User: Which surface does this minibinder cover on its target, the flagellar assembly factor FliW from Algoriphagus?

Target: MENIKFGLREIDTLQYAILPKAYDSSAEKFQYSFGINFSFPDIEKRIICCSSLIKYEGKTSPFLILEVAVYFEVEEESWDHLIDMKTNQITLPKSTAHHMMSLTIGSARGILHSETKNTEFNRLILPTVNLNKLIDGDVIQPMPESEKQE

Starting binder: WRPLPFYKYSIWYFLRFELERDPERGGFRVEKAKAMIQRNNEDGVEEEEIDVDAEDVAWVVFL

Here is the predicted structure of the unmutated complex.
């Protein structure tokens, strides 16, 4: 098990919207969409961005959207373990990916609860997610050839 | 899966749940769940759909 050191640098709410007219409290069916993203926006500063996007949708349109991004800075020695120059890939170990995304989802859960305060949607609590089932291996992303880093 | 934000050189894990009201418990139960992995590279987008066992993901409750 690799011990990857990282710190939390920034939390940003990228999207938040409520459309109450799209919500029908008597509806029999809803859709819930949940997306999580790993991206590598700054190789030189060793930044990993984890984001969580949620949507609650009624029959015709979404009535609640939230997207939260959390930016992590990885310690330099740890970062070197993620980079494979032979294959030009970044490999985020499974345990680290789960840790970072759990922190991100937790942040999204708190922000959702706070943003919906004093609305009828404050009862919507972000569901639990089994990350072991969703992310079942290391997160591997090719780097662009012109931006290889160490 | 549309519309997912496009972030260059990134990986999405995306779940969609179709929920049906559960009168006995006062919330919703999952009728269908789908999962997708999407890789966004400079040359385009690669997608892979993954079957998800609804019992393994989570219970969604609307109050």
């Amino acid at each position: 098990m690799e011990n990857i050191k990282f710190g939390l640098r920034e939390i940003d709410t990228l999207q938040y919207a409520i459309l109450p007219k799209a919500y029908d409290s008597s509806a029999e069916k809803f859709q819930y969409s949940f997306g999580i993203n790993f991206s590598f926006p700054d190789i030189e500063k060793r930044i990993i961005c984890c984001s969580s996007l949620i949507k609650y949708e009624g029959k015709t349109s979404p009535f609640l959207i939230l997207e939260v991004a959390v930016y992590f800075e990885v310690e330099e020695e740890s970062w070197d373990h993620l980079i494979d120059m032979k294959t030009n890939q970044i490999t985020l170990p499974k345990s680290t990916a789960h840790h970072m995304m759990s922190l991100t989802i937790g942040s999204a859960r708190g922000i959702l609860h706070s943003e919906t305060k004093n609305t009828e949607f404050n009862r919507l609590i972000l569901p639990t997610v089994n990350l072991n089932k969703l992310i079942d291996g290391d997160v591997i992303q090719p780097m662009p050839e012109s931006e290889k880093q160490e | 899966w549309r519309p997912l934000p496009f972030y260059k050189y990134s990986i999405w894990y995306f779940l969609r749940f179709e929920l049906e009201r559960d009168p006995e418990r006062g919330g919703f139960r999952v009728e269908k769940a789908k999962a997708m992995i999407q890789r966004n590279n400079e040359d385009g987008v690669e997608e892979e759909e993954i079957d998800v066992d609804a019992e393994d993901v989570a219970w969604v409750v609307f109050l």

Model: It lies along the target strand from Phe30 to Phe38, pairing with it through backbone hydrogen bonds, while its tail covers target residues between Arg123 and Lys133. All structures and binding effects here are computed, not measured.

User: What comes of changing the binder's phenylalanine 14 to valine and phenylalanine 28 to tyrosine?

Model: The design ranks better and becomes the baseline. On the binder's second strand, Tyr28 still rests against target Phe30 and adds a hydrogen bond to the target's Ala27 backbone. On the first strand, Val14 gives up most of the old ring's contact, while binder Arg16 gains a hydrogen bond to target Gln31. Either change could be responsible.

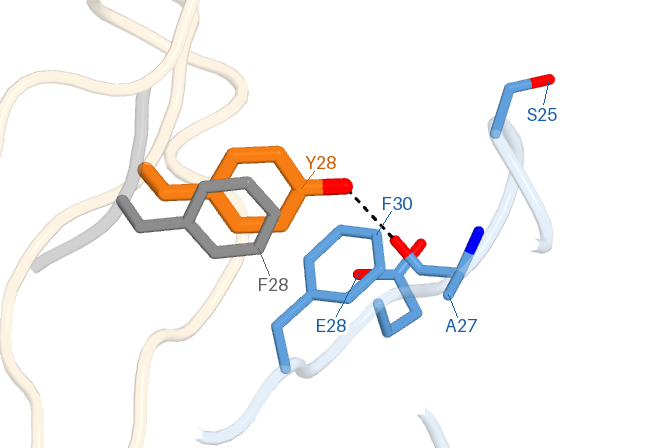
Phenylalanine 28 to tyrosine is shown near target Ala27 and Phe30, with the old side chain gray, the new one orange and target residues blue. These views use one predicted model apiece and draw its polar contacts as dashes; the text goes by what most predictions agree on, which may be fewer bonds.

User: How about leucine 15 to valine, arginine 16 to threonine and phenylalanine 17 to serine?

Model: Predicted binding is weaker. The strands stay paired, but the smaller side chains lose their packing against target Phe34 and Tyr32 and the hydrogen bond to target Gln31. Backbone pairing apparently needs side-chain support.

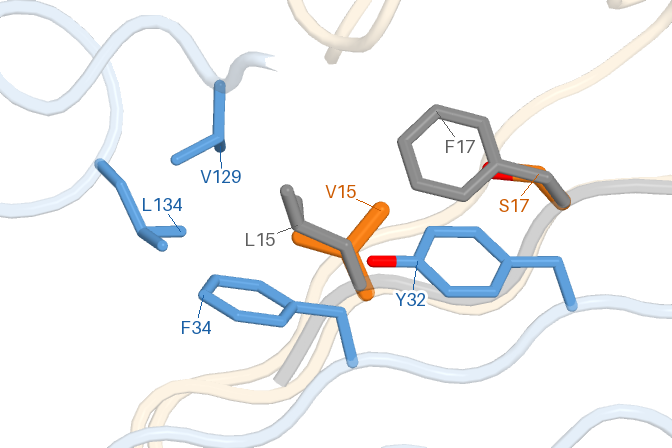
Leucine 15 to valine and phenylalanine 17 to serine appear beside target Tyr32, Phe34 and Leu134.

User: And serine 10 to valine with arginine 16 to methionine?

Model: This design underperforms in silico. The nonpolar replacements drop hydrogen bonds to target Asn37 and Gln31. Binder Ile11 also loses its backbone bonds to target Asn37 and Phe38, suggesting that this end of the pairing loosens.

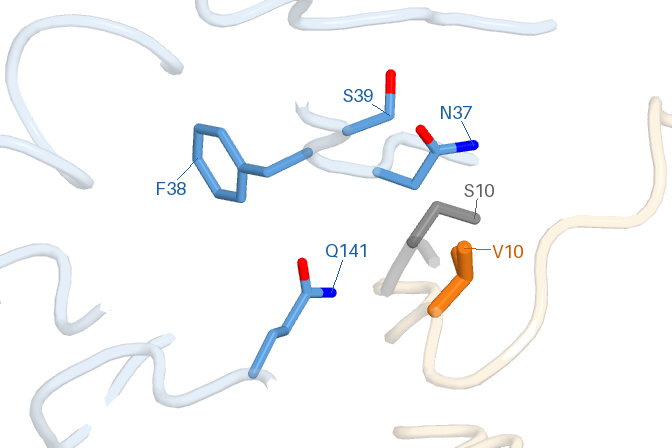
Serine 10 to valine is drawn with target Asn37, Phe38 and Ser39.

User: What does leucine 63 to arginine do?

Model: It strengthens predicted binding and is carried forward. The binder's last residue hydrogen-bonds to target Arg123 through its backbone either way, so the contacts do not explain the gain.

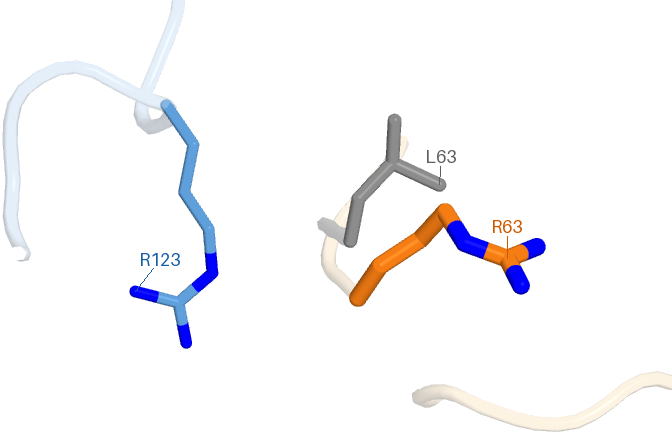
Leucine 63 to arginine is shown beside target Arg123.

User: What about arginine 2 to tyrosine, tyrosine 7 to histidine and arginine 21 to isoleucine?

Model: The design ranks far worse. In the binder's opening loop, His7 lacks tyrosine's hydrogen bond to target Glu67. Binder Ile21 stays paired with target Glu28, but its side chain cannot replace arginine's bonds to the backbone of target Ser25 and Ala27. Both losses may matter.

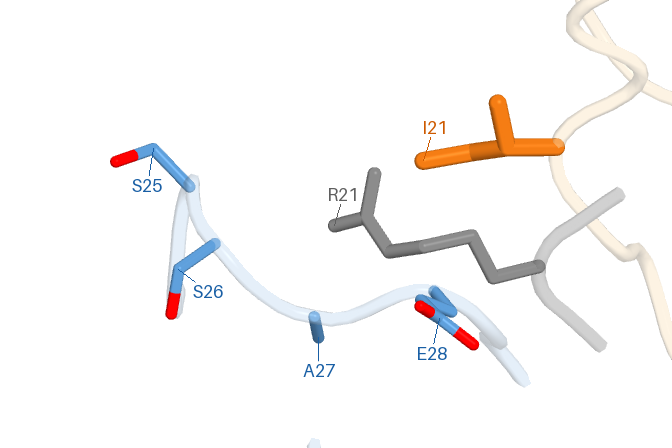
Arginine 21 to isoleucine appears against the target loop from Ser25 to Glu28.

User: How does leucine 15 to valine fare alone?

Model: Predicted binding is far weaker. Valine keeps the backbone pairing and touches target Leu134, but no longer packs against target Phe34. Being a carbon shorter, it probably cannot fill the space between those hydrophobic residues.

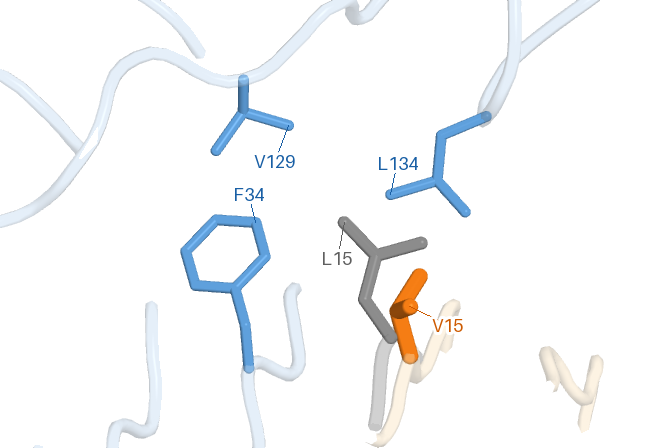
Leucine 15 to valine is drawn with target Phe34, Val129 and Leu134.

User: And aspartate 53 to serine?

Model: It ranks worse. Neither residue makes a lasting target contact from this binder loop. Farther along the tail, contacts with target Tyr32 and Tyr56 disappear while others form, so any effect seems indirect.

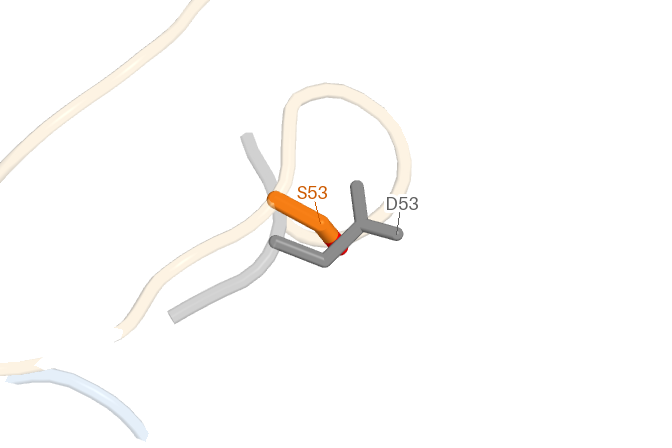
Aspartate 53 to serine is shown with no target residue close enough to draw.

User: What follows from arginine 2 to leucine, leucine 19 to valine and asparagine 40 to serine?

Model: The design underperforms by a wide margin in silico. Binder Val19 still meets target Phe30, and binder Ser40 gains a backbone bond to target Gln141. The cost may lie elsewhere: binder Leu15 stops packing against target Phe34, and binder Arg21 loses its bonds to target Ser25 and Ala27.

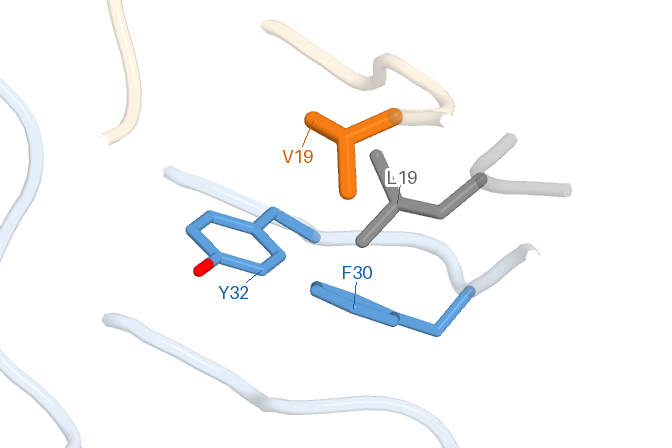
Leucine 19 to valine appears beside target Phe30 and Tyr32.

User: What about valine 57 to alanine?

Model: Predicted binding is essentially unchanged, and the baseline keeps valine. This tail position bonds to target Asn130 backbone to backbone, which alanine does too.

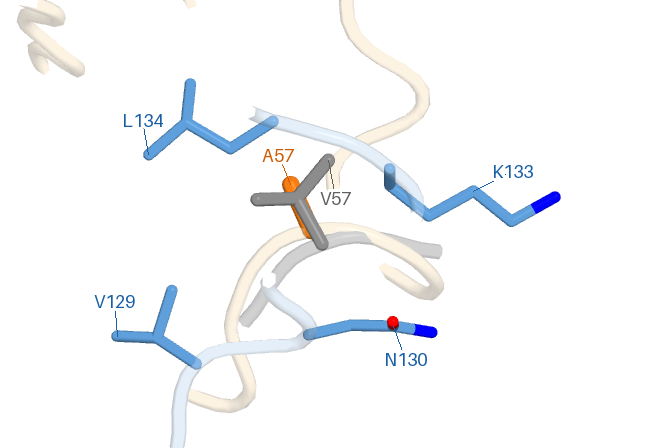
Valine 57 to alanine is drawn near target Asn130, Lys133 and Leu134.

User: And tryptophan 1 to glutamine, serine 10 to glutamine and tyrosine 13 to leucine?

Model: This design ranks far worse. It cannot be placed reliably on the target, so its contacts are unknown. In the baseline, the tryptophan touches target Ser33, the serine bonds to target Asn37, and the tyrosine sits among target Ile36, Phe38, Leu134 and Ile135.

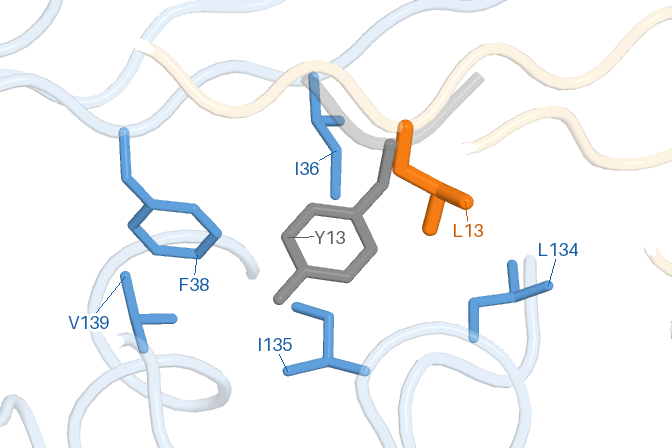
Tyrosine 13 to leucine is shown with target Ile36, Phe38, Leu134 and Ile135.

User: What happens with serine 10 to threonine?

Model: Predicted binding is much weaker. Threonine retains a hydroxyl, yet loses the hydrogen bond to target Asn37 and the contact with target Ser39. Since the valine and glutamine designs also fall behind, this spot may have room only for a small, unbranched polar side chain.

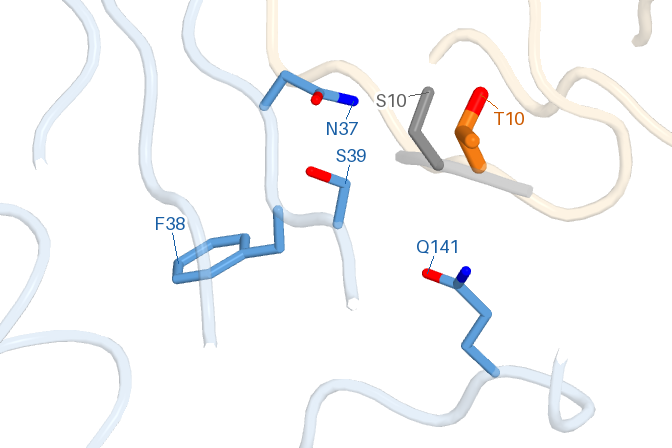
Serine 10 to threonine appears near target Asn37, Ser39 and Gln141.

User: How about phenylalanine 17 to methionine with valine 57 to alanine?

Model: The pair ranks worse. Methionine still touches target Tyr32, but the neighboring binder leucines lose packing against target Phe30, Phe34 and Leu134, so a rigid ring may help seat the strand. Alanine, though neutral alone, here loses the bond to target Asn130.

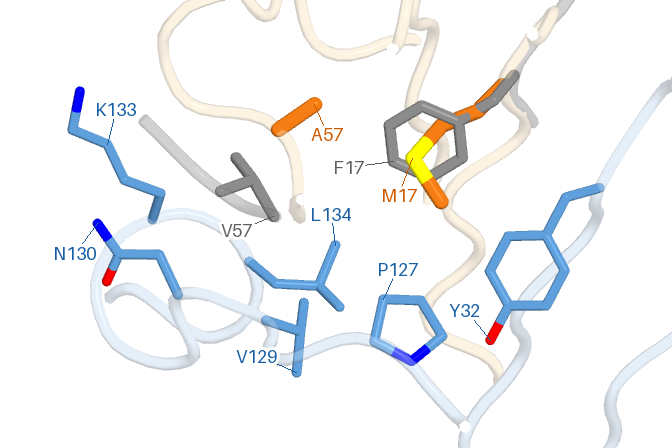
Phenylalanine 17 to methionine and valine 57 to alanine are drawn with target Tyr32 and Asn130.

User: What of tyrosine 9 to asparagine, glutamate 42 to alanine and tryptophan 59 to asparagine?

Model: Together they outperform the baseline in silico, and all are kept. The contacts offer no clear reason. As before, binder position 9 touches target Pro144, position 42 has no stable partner, and position 59 only grazes target Pro127 and Thr128.

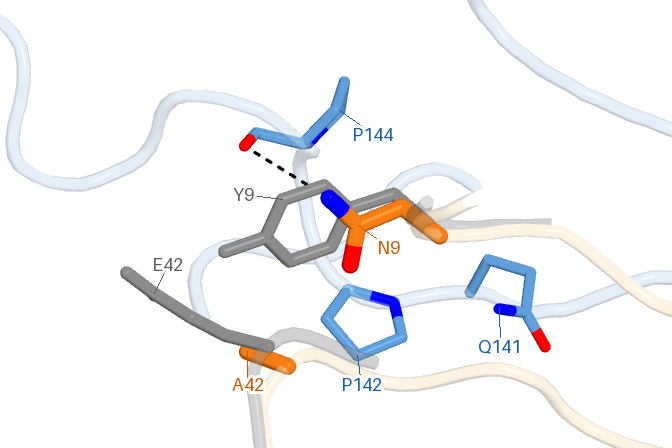
Tyrosine 9 to asparagine and glutamate 42 to alanine are shown with target Gln141, Pro142 and Pro144.

User: And arginine 2 to glutamate, leucine 15 to isoleucine and aspartate 56 to lysine?

Model: Predicted binding weakens. Binder Arg2 forms a salt bridge with target Glu57 in the baseline, whereas glutamate puts two negative charges together. Isoleucine still contacts target Phe34, and lysine's backbone bonds to target Asn130. Repulsion is therefore a plausible cause, though it is not isolated.

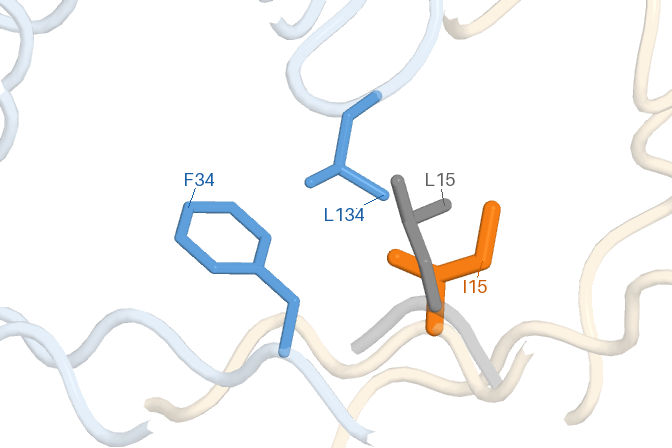
Leucine 15 to isoleucine appears beside target Phe34 and Leu134.

User: How does tyrosine 13 to arginine fare with valine 57 to alanine?

Model: The design ranks far worse. Binder Arg13 stays paired with target Ile36 and adds a bond to the target's Leu134 backbone, but gives up the ring's packing against target Phe38 and Ile135. A flexible, charged side chain probably suits this hydrophobic pocket poorly. Nearby, binder Ser10 and Ile11 lose their bonds to target Asn37 and Phe38, respectively. The alanine also lets go of target Asn130 and Leu134, so it may share the cost.

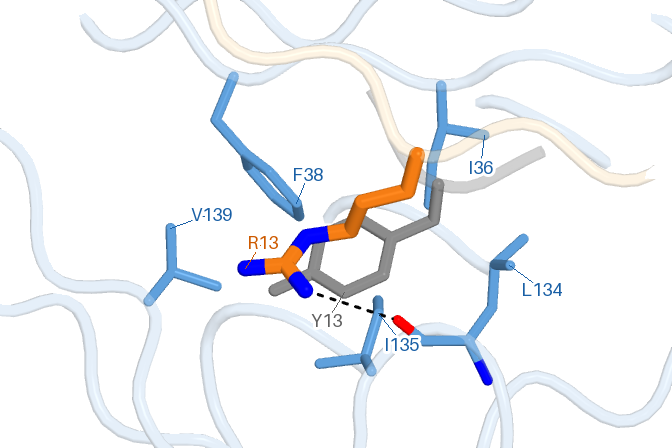
Tyrosine 13 to arginine is drawn among target Ile36, Phe38, Leu134 and Ile135.

User: What does leucine 15 to valine do on this baseline?

Model: It ranks worse here too. Valine picks up target Leu134 but again loses the packing against target Phe34, supporting the idea that leucine's reach matters.

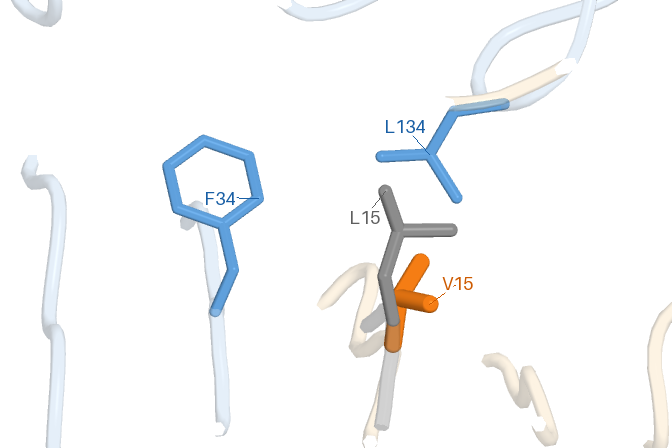
Leucine 15 to valine is shown next to target Phe34 and Leu134.

User: And arginine 21 to lysine?

Model: The design ranks about level with the baseline, which keeps arginine. Lysine preserves the pairing and packing with target Glu28, and bonds to the backbone of target Ser26 in place of Ser25 and Ala27. Another long, positively charged hydrogen-bond donor apparently serves this target loop about as well.

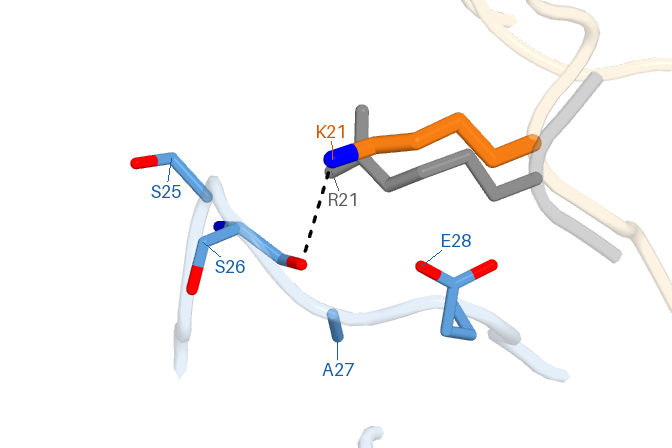
Arginine 21 to lysine appears with target Ser25, Ser26, Ala27 and Glu28.

User: What about tyrosine 13 to tryptophan, aspartate 56 to glutamate and alanine 58 to valine?

Model: Predicted binding is stronger, and all three changes join the baseline. Binder Trp13 keeps tyrosine's contacts in the hydrophobic pocket, extends to target Val139 and hydrogen-bonds to the target's Leu134 backbone. In the binder's tail, the longer Glu56 forms a salt bridge with target Lys133, which aspartate only brushes in the preceding baseline. Binder Val58 settles against target Phe34, Pro127 and Val129, whereas alanine hardly reaches target Thr128. Each larger side chain gains something, so none can take the credit alone.

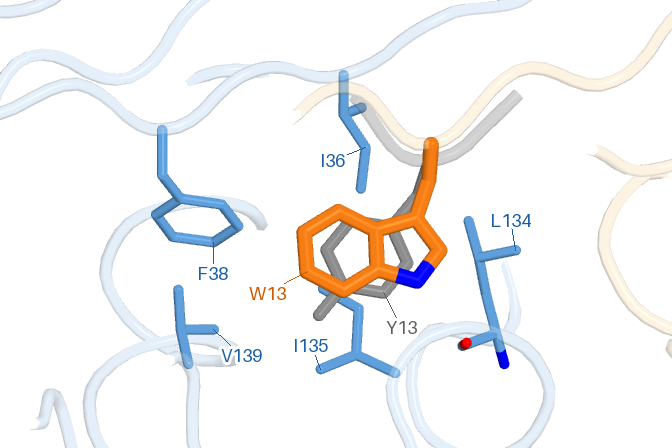
Tyrosine 13 to tryptophan is shown among target Ile36, Phe38, Leu134, Ile135 and Val139.

User: What comes of arginine 21 to glutamine, glutamate 56 to lysine and valine 58 to alanine?

Model: This design underperforms in silico. Binder Gln21 still bonds to the target loop, at Ser26 and Ala27, though it carries no charge. Binder Lys56 replaces the salt bridge with a positive charge against target Lys133, and Ala58 gives up valine's hydrophobic packing. Binder Ser10 also loses its hold on target Asn37 and Ser39. The tail losses are a plausible explanation, but the three changes cannot be separated.

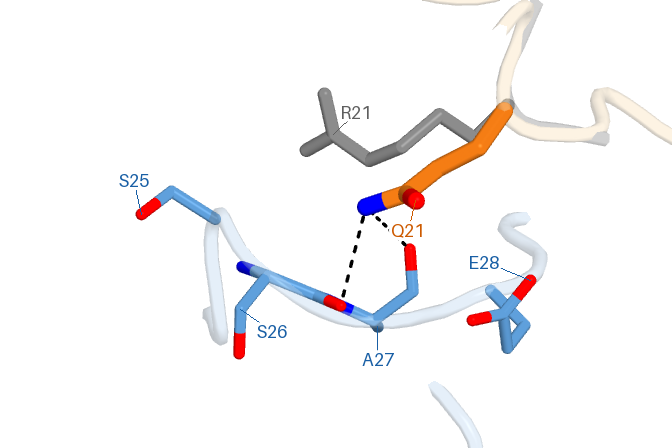
Arginine 21 to glutamine is drawn beside the target loop from Ser25 to Glu28.

User: Which design comes out best overall?

Model: The one that introduces Trp13, Glu56 and Val58 into the binder. It also carries Asn9, Val14, Tyr28, Ala42, Asn59 and Arg63 from earlier baselines. It ranks far better than the starting binder, and its interface is predicted with confidence.

Final binder: WRPLPFYKNSIWWVLRFELERDPERGGYRVEKAKAMIQRNNADGVEEEEIDVDAEEVVNVVFR

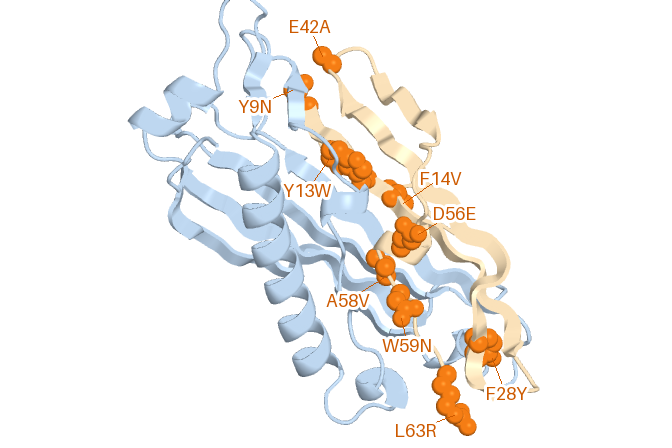
The whole final complex is shown with the target pale blue, the binder pale orange and the side chains that differ from the start as orange spheres.

User: So what does this target want from a binder?

Model: The predictions favor a strand that pairs with the target from Glu28 to Phe38 and backs that pairing with large hydrophobic side chains at alternate positions. Binder position 13 does best with an aromatic ring in the pocket formed by target Ile36, Phe38, Leu134 and Ile135, with tryptophan in the top design. Leucine is favored at binder position 15 against target Phe34, phenylalanine at 17 against target Tyr32, and leucine at 19 against target Phe30, although the evidence for 13, 17 and 19 comes from combined changes.

At the ends of that strand, they favor polar contacts: serine at binder position 10 for target Asn37, and arginine or lysine at 21 for the backbone of the target loop around Ser26. The top design also has binder tyrosines at 7 and 28 bonding to target Glu67 and Ala27. In the tail, the favored combination is an acidic side chain at 56 that reaches target Lys133, valine at 58 beside target Phe34, Pro127 and Val129, and arginine at 63.

The predictions argue most directly against a branched side chain at binder position 10 and a shorter one at 15. Designs also fall behind when they lose the ring at 13 or 17, make 21 nonpolar, or place like charges beside target Glu57 or Lys133.